Side-chain replacements in a minibinder against D-fructose-6-phosphate amidotransferase

The binder covers a surface of the target where strands and loops meet a helix, with a small nonpolar patch lying beside a cluster of arginines. The target is a D-fructose-6-phosphate amidotransferase from Pseudomonadota, possibly a single domain of it, and the binder is a helical protein of 84 residues. All structures and outcomes described here are computed, and none is measured.

Target sequence: MAAYVIAEVNVTEPKSYEEYRKLVPATLEKHGGRFLVRGGAVETKEGGWAPARIVVLEFSSMAQARNWYHSPEYQQALAIRLKTADSKVIFVEGA

Starting binder sequence: DLIRLYNQFENAYDRIVDSGDPERAREILDDMEARMGEFIRSRKNPAELERRGRALMARMRRAVAERDYDRFRELMLELFDLLQ

A model of the two together, with the target as the first chain:
């Protein structure tokens, strides 16, 4: 079963967030993650849910998504994101 | 406000890179410049900001044409330094 990481992101510290952007691609490549959505246009239909930015990552399994998230290299990047963006992140198993 | 504009530019950057289509990229860049213009017109001294902002946008367009996305990111940060 594929796994999806779904995030709402609102960058609050642009200059410092740039460091996060530079680190993330290598972490995804190492753990087999790929972007399905990053910053695509959002059209609100119901419920007033109007996120600034949506990211969807795909991994081959929940285990791989967890390995990526908890890896030393991603945790380094995460520390930056937590200081430079407001975000909500969930992991969802695919059908 | 300026953070909202930044997040719109962040999204637009990713859409440009992901599309790989020059026509689509031009459309996105036109929208980015329009949104920058809307932001600038709400500021106290818009004429200087508009001139310098448009000059930076022109350089960003050239960076896209050359597929020099590192340069694009640098110019984008310069733009947001200007708009602060």
């Amino acid at each position: 079963m594929a796994a999806y990481v779904i995030a709402e992101v609102n960058v609050t510290e642009p200059k410092s967030y740039e460091e996060y952007r530079k680190l993330v691609p290598a972490t995804l490549e190492k753990h087999g993650g790929r972007f399905l959505v990053r910053g695509g246009a959002v059209e609100t239909k119901e419920g007033g849910w109007a996120p600034a930015r949506i990211v969807v990552l795909e991994f081959s399994s929940m285990a791989q998504a967890r390995n990526w998230y908890h890896s030393p290299e991603y945790q380094q990047a995460l520390a930056i994101r937590l200081k430079t963006a407001d975000s909500k992140v969930i992991f969802v198993e695919g059908a | 406000d300026l953070i909202r504009l930044y997040n719109q530019f962040e999204n637009a950057y990713d859409r440009i890179v992901d599309s790989g289509d020059p026509e689509r990229a031009r459309e996105i860049l036109d929208d980015m410049e329009a949104r920058m213009g809307e932001f600038i017109r709400s500021r106290k001294n818009p004429a200087e900001l508009e001139r310098r902002g448009r000059a930076l946008m022109a350089r960003m367009r050239r960076a896209v044409a050359e597929r020099d996305y590192d340069r694009f990111r640098e110019l984008m940060l310069e733009l947001f330094d200007l708009l602060q």

In the starting model, helix 1 of the binder makes most of the contacts. Its I3, Y6 and N7 lie along the target's stretch from N10 to P14, while its E10, D14 and D18 face the target's arginines R21, R38 and R53. From helix 4, the binder's R73, L77 and D81 reach the target helix that carries K15 and E18. Each mutant is made from the best design so far and compared with it.

Mutant 1. Assuming the binder acquires E10V and D14Y, the complex is predicted to be far less stable. Both original side chains, on helix 1, form salt bridges with the target's R21, and the binder's D14 also pairs with target R53. The new valine rests against target V11 and P14, while the tyrosine lies against target V11, Y17 and R21 and hydrogen-bonds to the backbone of P14. The binder shifts, and its N7 loses a hydrogen bond to the target backbone. The new nonpolar contacts apparently cannot make up for the lost charge pairs. The starting design is kept.

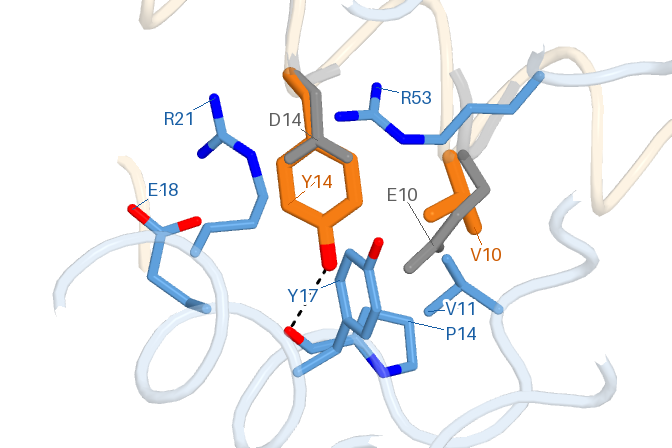
D14Y and E10V near target V11, P14, Y17, R21 and R53, with the old binder laid onto the new pose, old side chains in gray, new ones in orange and target residues in blue. Each close-up shows one of several predicted models, with close polar atoms joined by dashes; the description keeps to bonds found in a majority of the models.

Mutant 2. If the binder takes on R71E and R73F, its engagement with the target will likely be greatly impaired. Both positions are on helix 4, and position 71 has no lasting contact with the target in either form. The binder's R73 forms a salt bridge with target E18, although it also sits near the like charge of target R21. Phenylalanine keeps only a packing contact with E18. The rigid ring may suit this charged edge poorly, or the charge reversal at 71 may disturb the binder itself, and the contacts do not settle which. Neither replacement is kept.

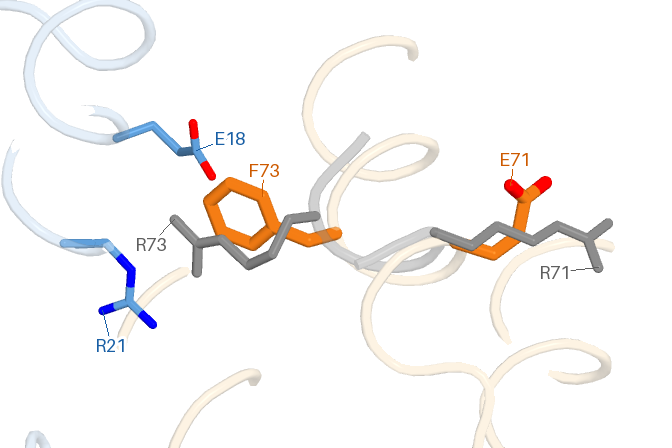
R73F and R71E, shown with target E18 and R21.

Mutant 3. The N11H and R15L mutant is predicted to bind far more weakly than the best design so far. On helix 1, the binder's N11 hydrogen-bonds to target R53 and to the backbone of target A52, while the binder's R15 lies over the target's G39 and G40 loop. The mutant cannot be placed reliably on the target, so its contacts are unknown. Histidine may be too bulky to reproduce the bonds of the small amide, and leucine has no polar group to offer an exposed loop backbone. Both replacements are dropped.

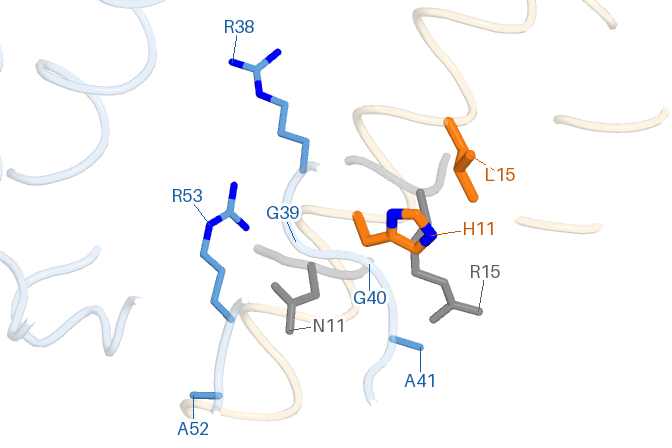
N11H and R15L, shown with target R38, G39, G40, A52 and R53.

Mutant 4. Next to the best design so far, the I3L and E10S mutant is expected to bind much worse. Near the start of helix 1, leucine retains the isoleucine's contact with target T12 and also reaches target P14. Serine at binder position 10 exchanges the salt bridge with target R21 for a hydrogen bond and no longer touches target R53. A plausible reading is that serine supplies neither a charge nor much surface to bury, although a cost from the leucine cannot be excluded. The starting design stays.

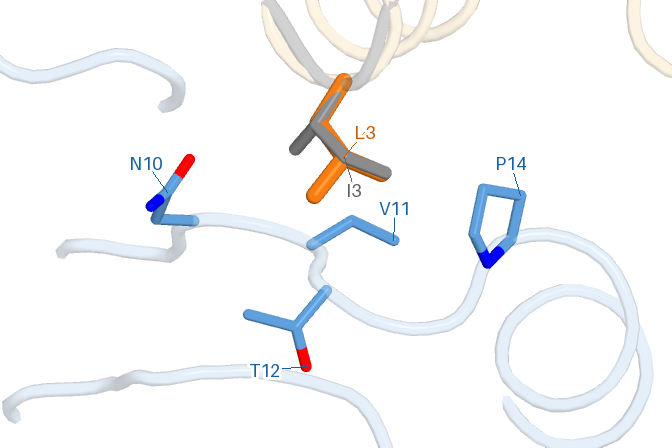
I3L, shown with target N10, V11, T12 and P14.

Mutant 5. With Y6L and N7E in the binder, the modelled complex is far less stable. The binder's Y6 covers target V11 and P14. Its neighbor N7 hydrogen-bonds to target N10 and to the backbone of target V11. No dependable arrangement emerges for the mutant. An asparagine amide can both donate and accept hydrogen bonds, whereas the longer, charged glutamate only accepts them, so it may be a poor partner for this strand. The leucine's share in the result is unknown, and the pair is discarded.

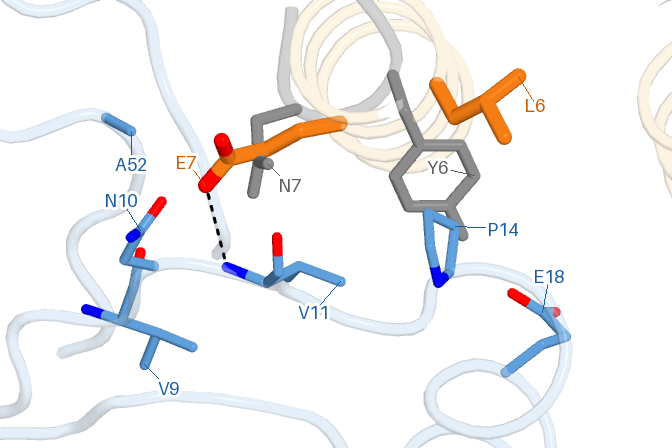
N7E and Y6L, shown with target N10, V11, P14 and A52.

Mutant 6. If the binder takes on D14A, its engagement with the target will likely be severely impaired. The aspartate, midway along helix 1, forms salt bridges with target R21 and R53 and lies against target R38. With alanine there, the model finds no trustworthy placement for the binder. Because this replacement is made alone, the loss can be assigned to position 14. Alanine is a good helix former, so the likely cause is the missing carboxylate among the target's arginines. D14 is retained.

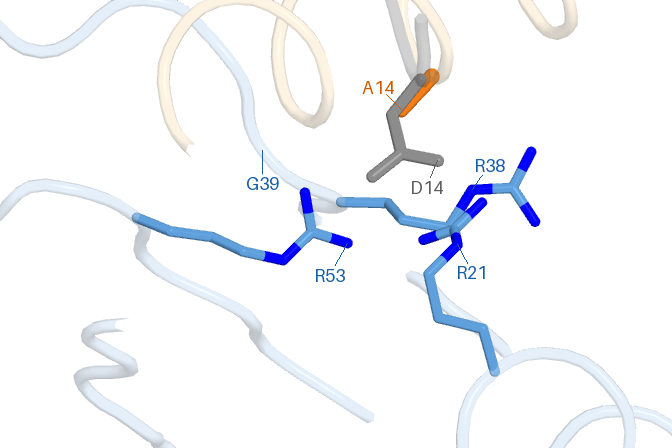
D14A, shown with target R21, R38, G39 and R53.

Mutant 7. Against the best design so far, the E10R and L77Q mutant is computed to bind far more weakly. The binder's E10 pairs with target R21, and its L77, on helix 4, rests against target P14, K15 and E18. The mutant's position on the target is too uncertain to read contacts from. Arginine would bring a positive charge toward target R21 and R53, and glutamine would put a polar group where leucine covers the proline. Either could account for the loss, and neither is carried forward.

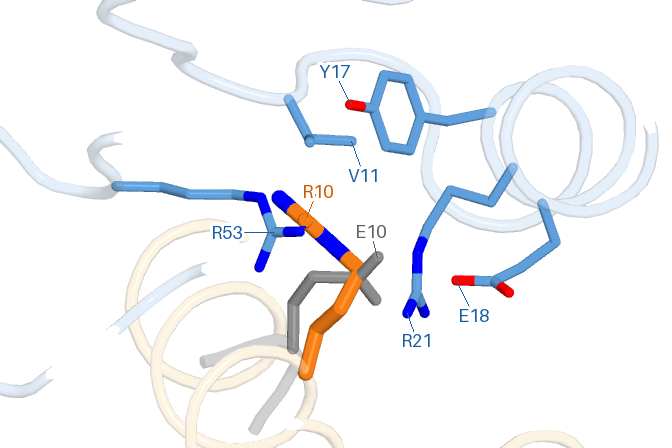
E10R, shown with target V11, Y17, E18, R21 and R53.

Mutant 8. The N7S and D14S mutant is expected to bind the target much worse than the best design so far. These helix 1 replacements remove the amide that bonds to target N10 and V11 and the carboxylate that pairs with target R21 and R53. The model gives no convincing complex. Serine is polar, but it is short and uncharged and probably cannot do either job. Since removing the aspartate alone is already very costly, this mutant says little about position 7. The starting design remains the best so far.

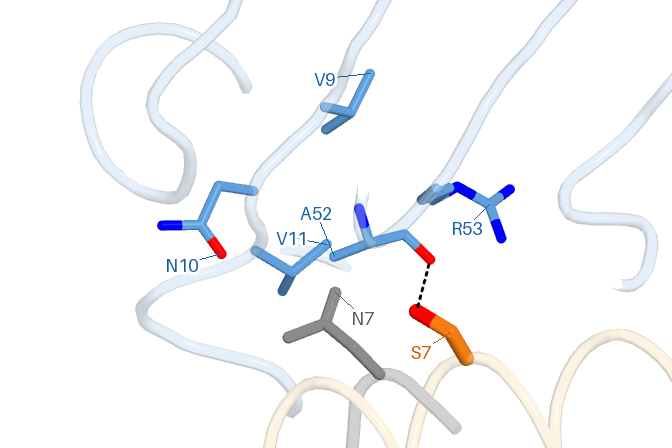
N7S, shown with target V9, N10, V11, A52 and R53.

Mutant 9. Assuming the binder acquires Y6I, the complex is predicted to be more stable. Isoleucine touches the same target residues as the tyrosine, V11 and P14, and the differences appear nearby. The binder's N7 now meets target A52. Its E10 gives up packing against target R21 and R53 and settles against target V11, while keeping the salt bridge. A compact aliphatic side chain may let helix 1 sit more snugly on the nonpolar patch. Leucine is tried here only alongside N7E, so it cannot be fairly compared. Y6I is carried forward.

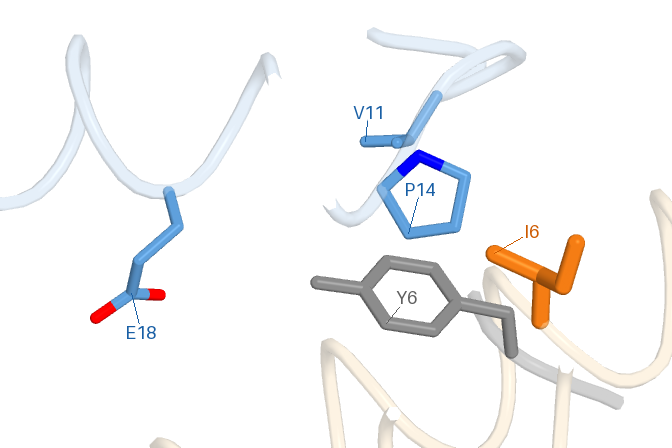
Y6I, shown with target V11, P14 and E18.

Mutant 10. If the binder takes on E10L and R15Q, its engagement with the target will likely be enhanced. Leucine gives up the salt bridge with target R21 but keeps the contact with target V11, a natural partner for a hydrocarbon side chain. Glutamine, like the arginine before it, touches target G40, and it adds a hydrogen bond to the backbone of target G39. It also removes a positive charge near the target's arginines. Either replacement could supply the gain. The earlier valine at position 10 comes with the loss of binder D14, so it is no fair test of a nonpolar residue here. Both replacements join the best design so far.

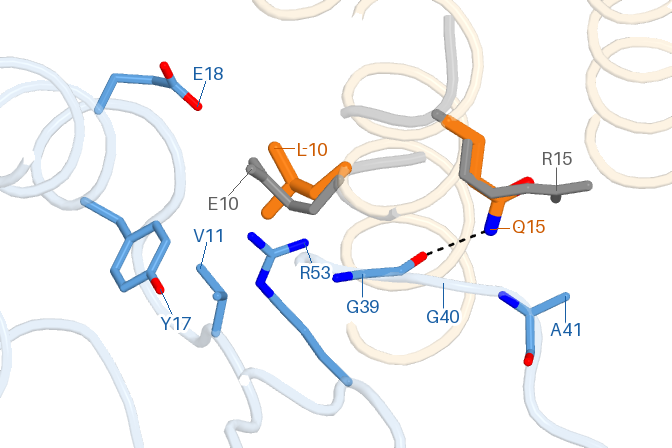
E10L and R15Q, shown with target V11, Y17, G39, G40 and R53.

Mutant 11. The L10E and D14E mutant is predicted to bind far more weakly than the best design so far. The restored glutamate at binder position 10 leaves target V11 and lies against target R53 without forming a salt bridge. At position 14, glutamate keeps the aspartate's salt bridges with target R21 and R53 and adds a hydrogen bond to the backbone of target G39. These contacts do not readily explain so large a loss. The missing leucine may matter, as may the fit of a longer acid among the arginines. L10 and D14 stay.

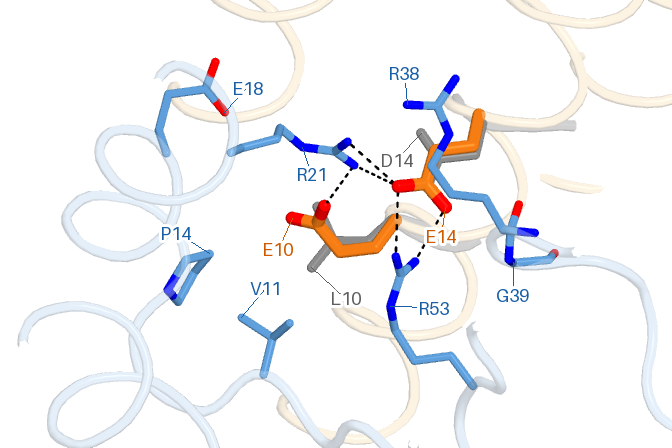
D14E and L10E, shown with target V11, R21, R38, G39 and R53.

Mutant 12. Next to the best design so far, the E50L mutant is expected to bind about equally well. Position 50 lies on helix 3 of the binder, where neither glutamate nor leucine makes a persistent contact with the target. Exchanging a charge for a nonpolar group seems to matter little this far from the interface. The replacement is not adopted.

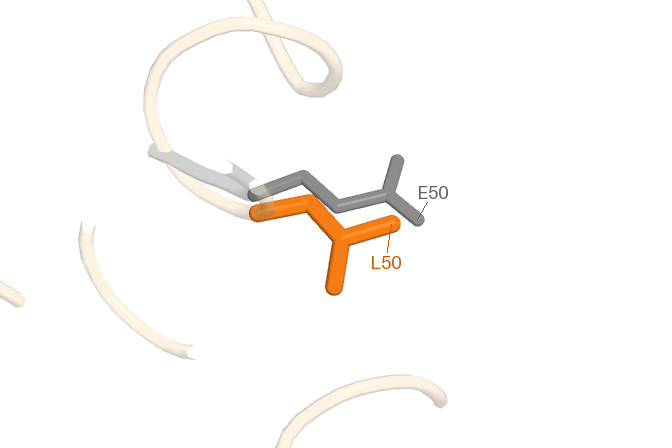
E50L, with no target residue close enough to be drawn.

Mutant 13. Assuming the binder acquires R43Q and R73M, the modelled complex becomes more stable. Position 43 is in a binder loop and stays clear of the target. At this stage the binder's R73 pairs with target E18 but also lies close to the positive target K22. Methionine stays against E18, shedding both the salt bridge and the repulsion, and the binder's D14 regains a salt bridge with target R38. Phenylalanine in mutant 2 also removes the charge, with the opposite result, so methionine's flexibility may matter. The accompanying replacements and the background differ too, which leaves this uncertain. Both replacements are carried forward.

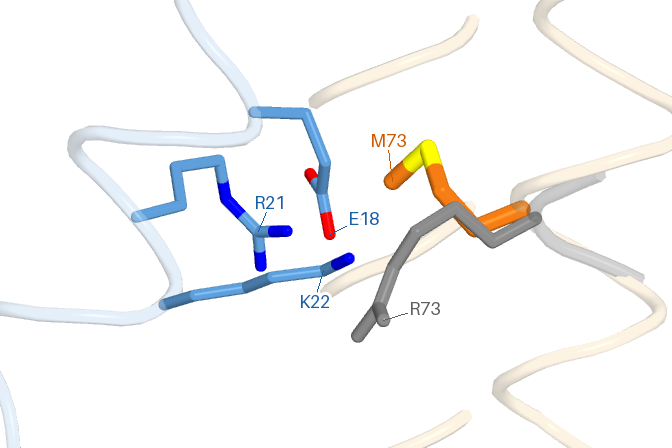
R73M, shown with target E18, R21 and K22.

Mutant 14. If the binder takes on F80K, its engagement with the target will likely be greatly impaired. The phenylalanine, on helix 4, now rests against target P14. Lysine still reaches the proline, and the binder's L10 gains contacts with target Y17, R21 and R53, while its I3 loses target T12. An aromatic ring is a good partner for proline, whereas a flexible, charged chain probably covers it poorly and may also pack less well within the binder. F80 is retained.

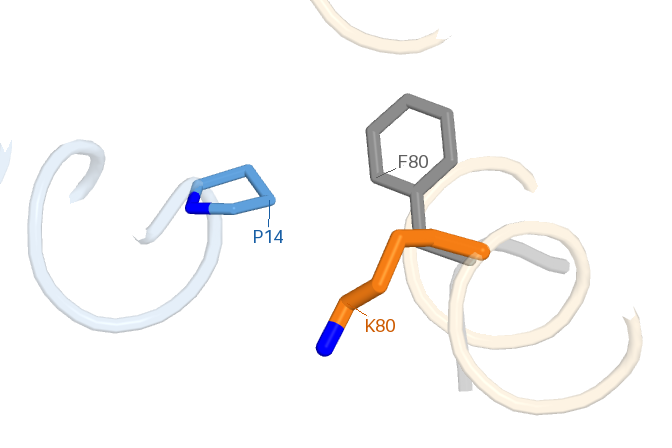
F80K, shown with target P14.

Mutant 15. The I3Y and L10E mutant is computed to bind more weakly than the best design so far. Tyrosine touches target T12, as the isoleucine does. Glutamate keeps the leucine's contact with target V11 and restores the salt bridge with target R21. The recovered charge pair is not enough, perhaps because holding a carboxylate against valine strips it of water. The tyrosine's bulk may also contribute. Neither replacement is kept.

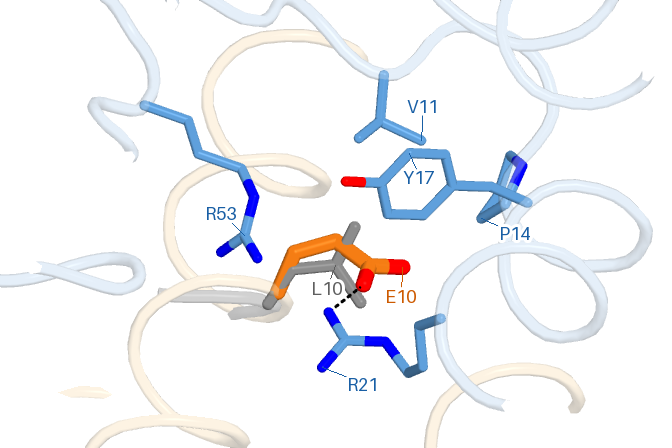
L10E, shown with target V11, P14, Y17, R21 and R53.

Mutant 16. Next to the best design so far, the I6Y and L10E mutant is predicted to bind much worse. Both positions return to their starting residues. Tyrosine touches target P14, as the isoleucine does. Glutamate pairs with target R21, but it loses the contact with target V11 and comes near the like charge of target E18. The result agrees with the earlier preference for isoleucine at position 6, and suggests that an acid at position 10 meets repulsion as well as attraction. Both replacements are dropped.

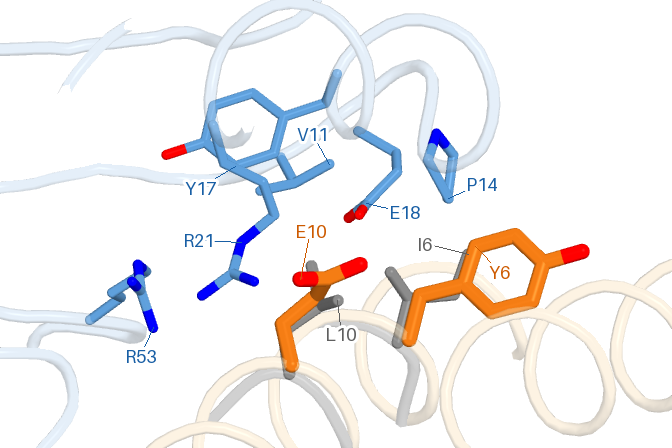
L10E and I6Y, shown with target V11, P14, E18 and R21.

The best design overall is mutant 13, which carries Y6I, E10L, R15Q, R43Q and R73M. It is predicted to bind far better than the starting design, and its interface is modelled with confidence.

Final binder sequence: DLIRLINQFLNAYDQIVDSGDPERAREILDDMEARMGEFIRSQKNPAELERRGRALMARMRRAVAERDYDRFMELMLELFDLLQ

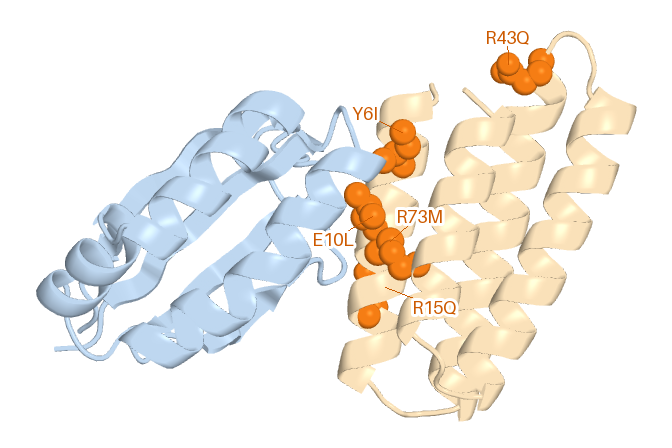
The whole final complex, with the target in pale blue, the binder in pale orange and the side chains that differ from the start as orange spheres.

The predictions favor a binder that answers the target's arginines with a well-placed acid and covers the adjacent patch with nonpolar side chains. Aspartate at binder position 14 pairs with target R21, R38 and R53, supported by binder D18 at R38. Over target V11 and P14, the models prefer isoleucine at 6 and phenylalanine at 80, each tested singly, together with leucines at 10 and 77. Neutral amides at binder positions 7, 11 and 15 hydrogen-bond to the target's exposed backbone, and methionine at 73 fits the mixed charges around target E18, although all of these are tested only in pairs.

The predictions argue against removing the acid at binder position 14, placing lysine at 80 or restoring tyrosine at 6. More tentatively, they also disfavor a longer acid at 14, larger side chains in place of the asparagines at 7 and 11, and a charge of either sign at 10, even one that forms a salt bridge.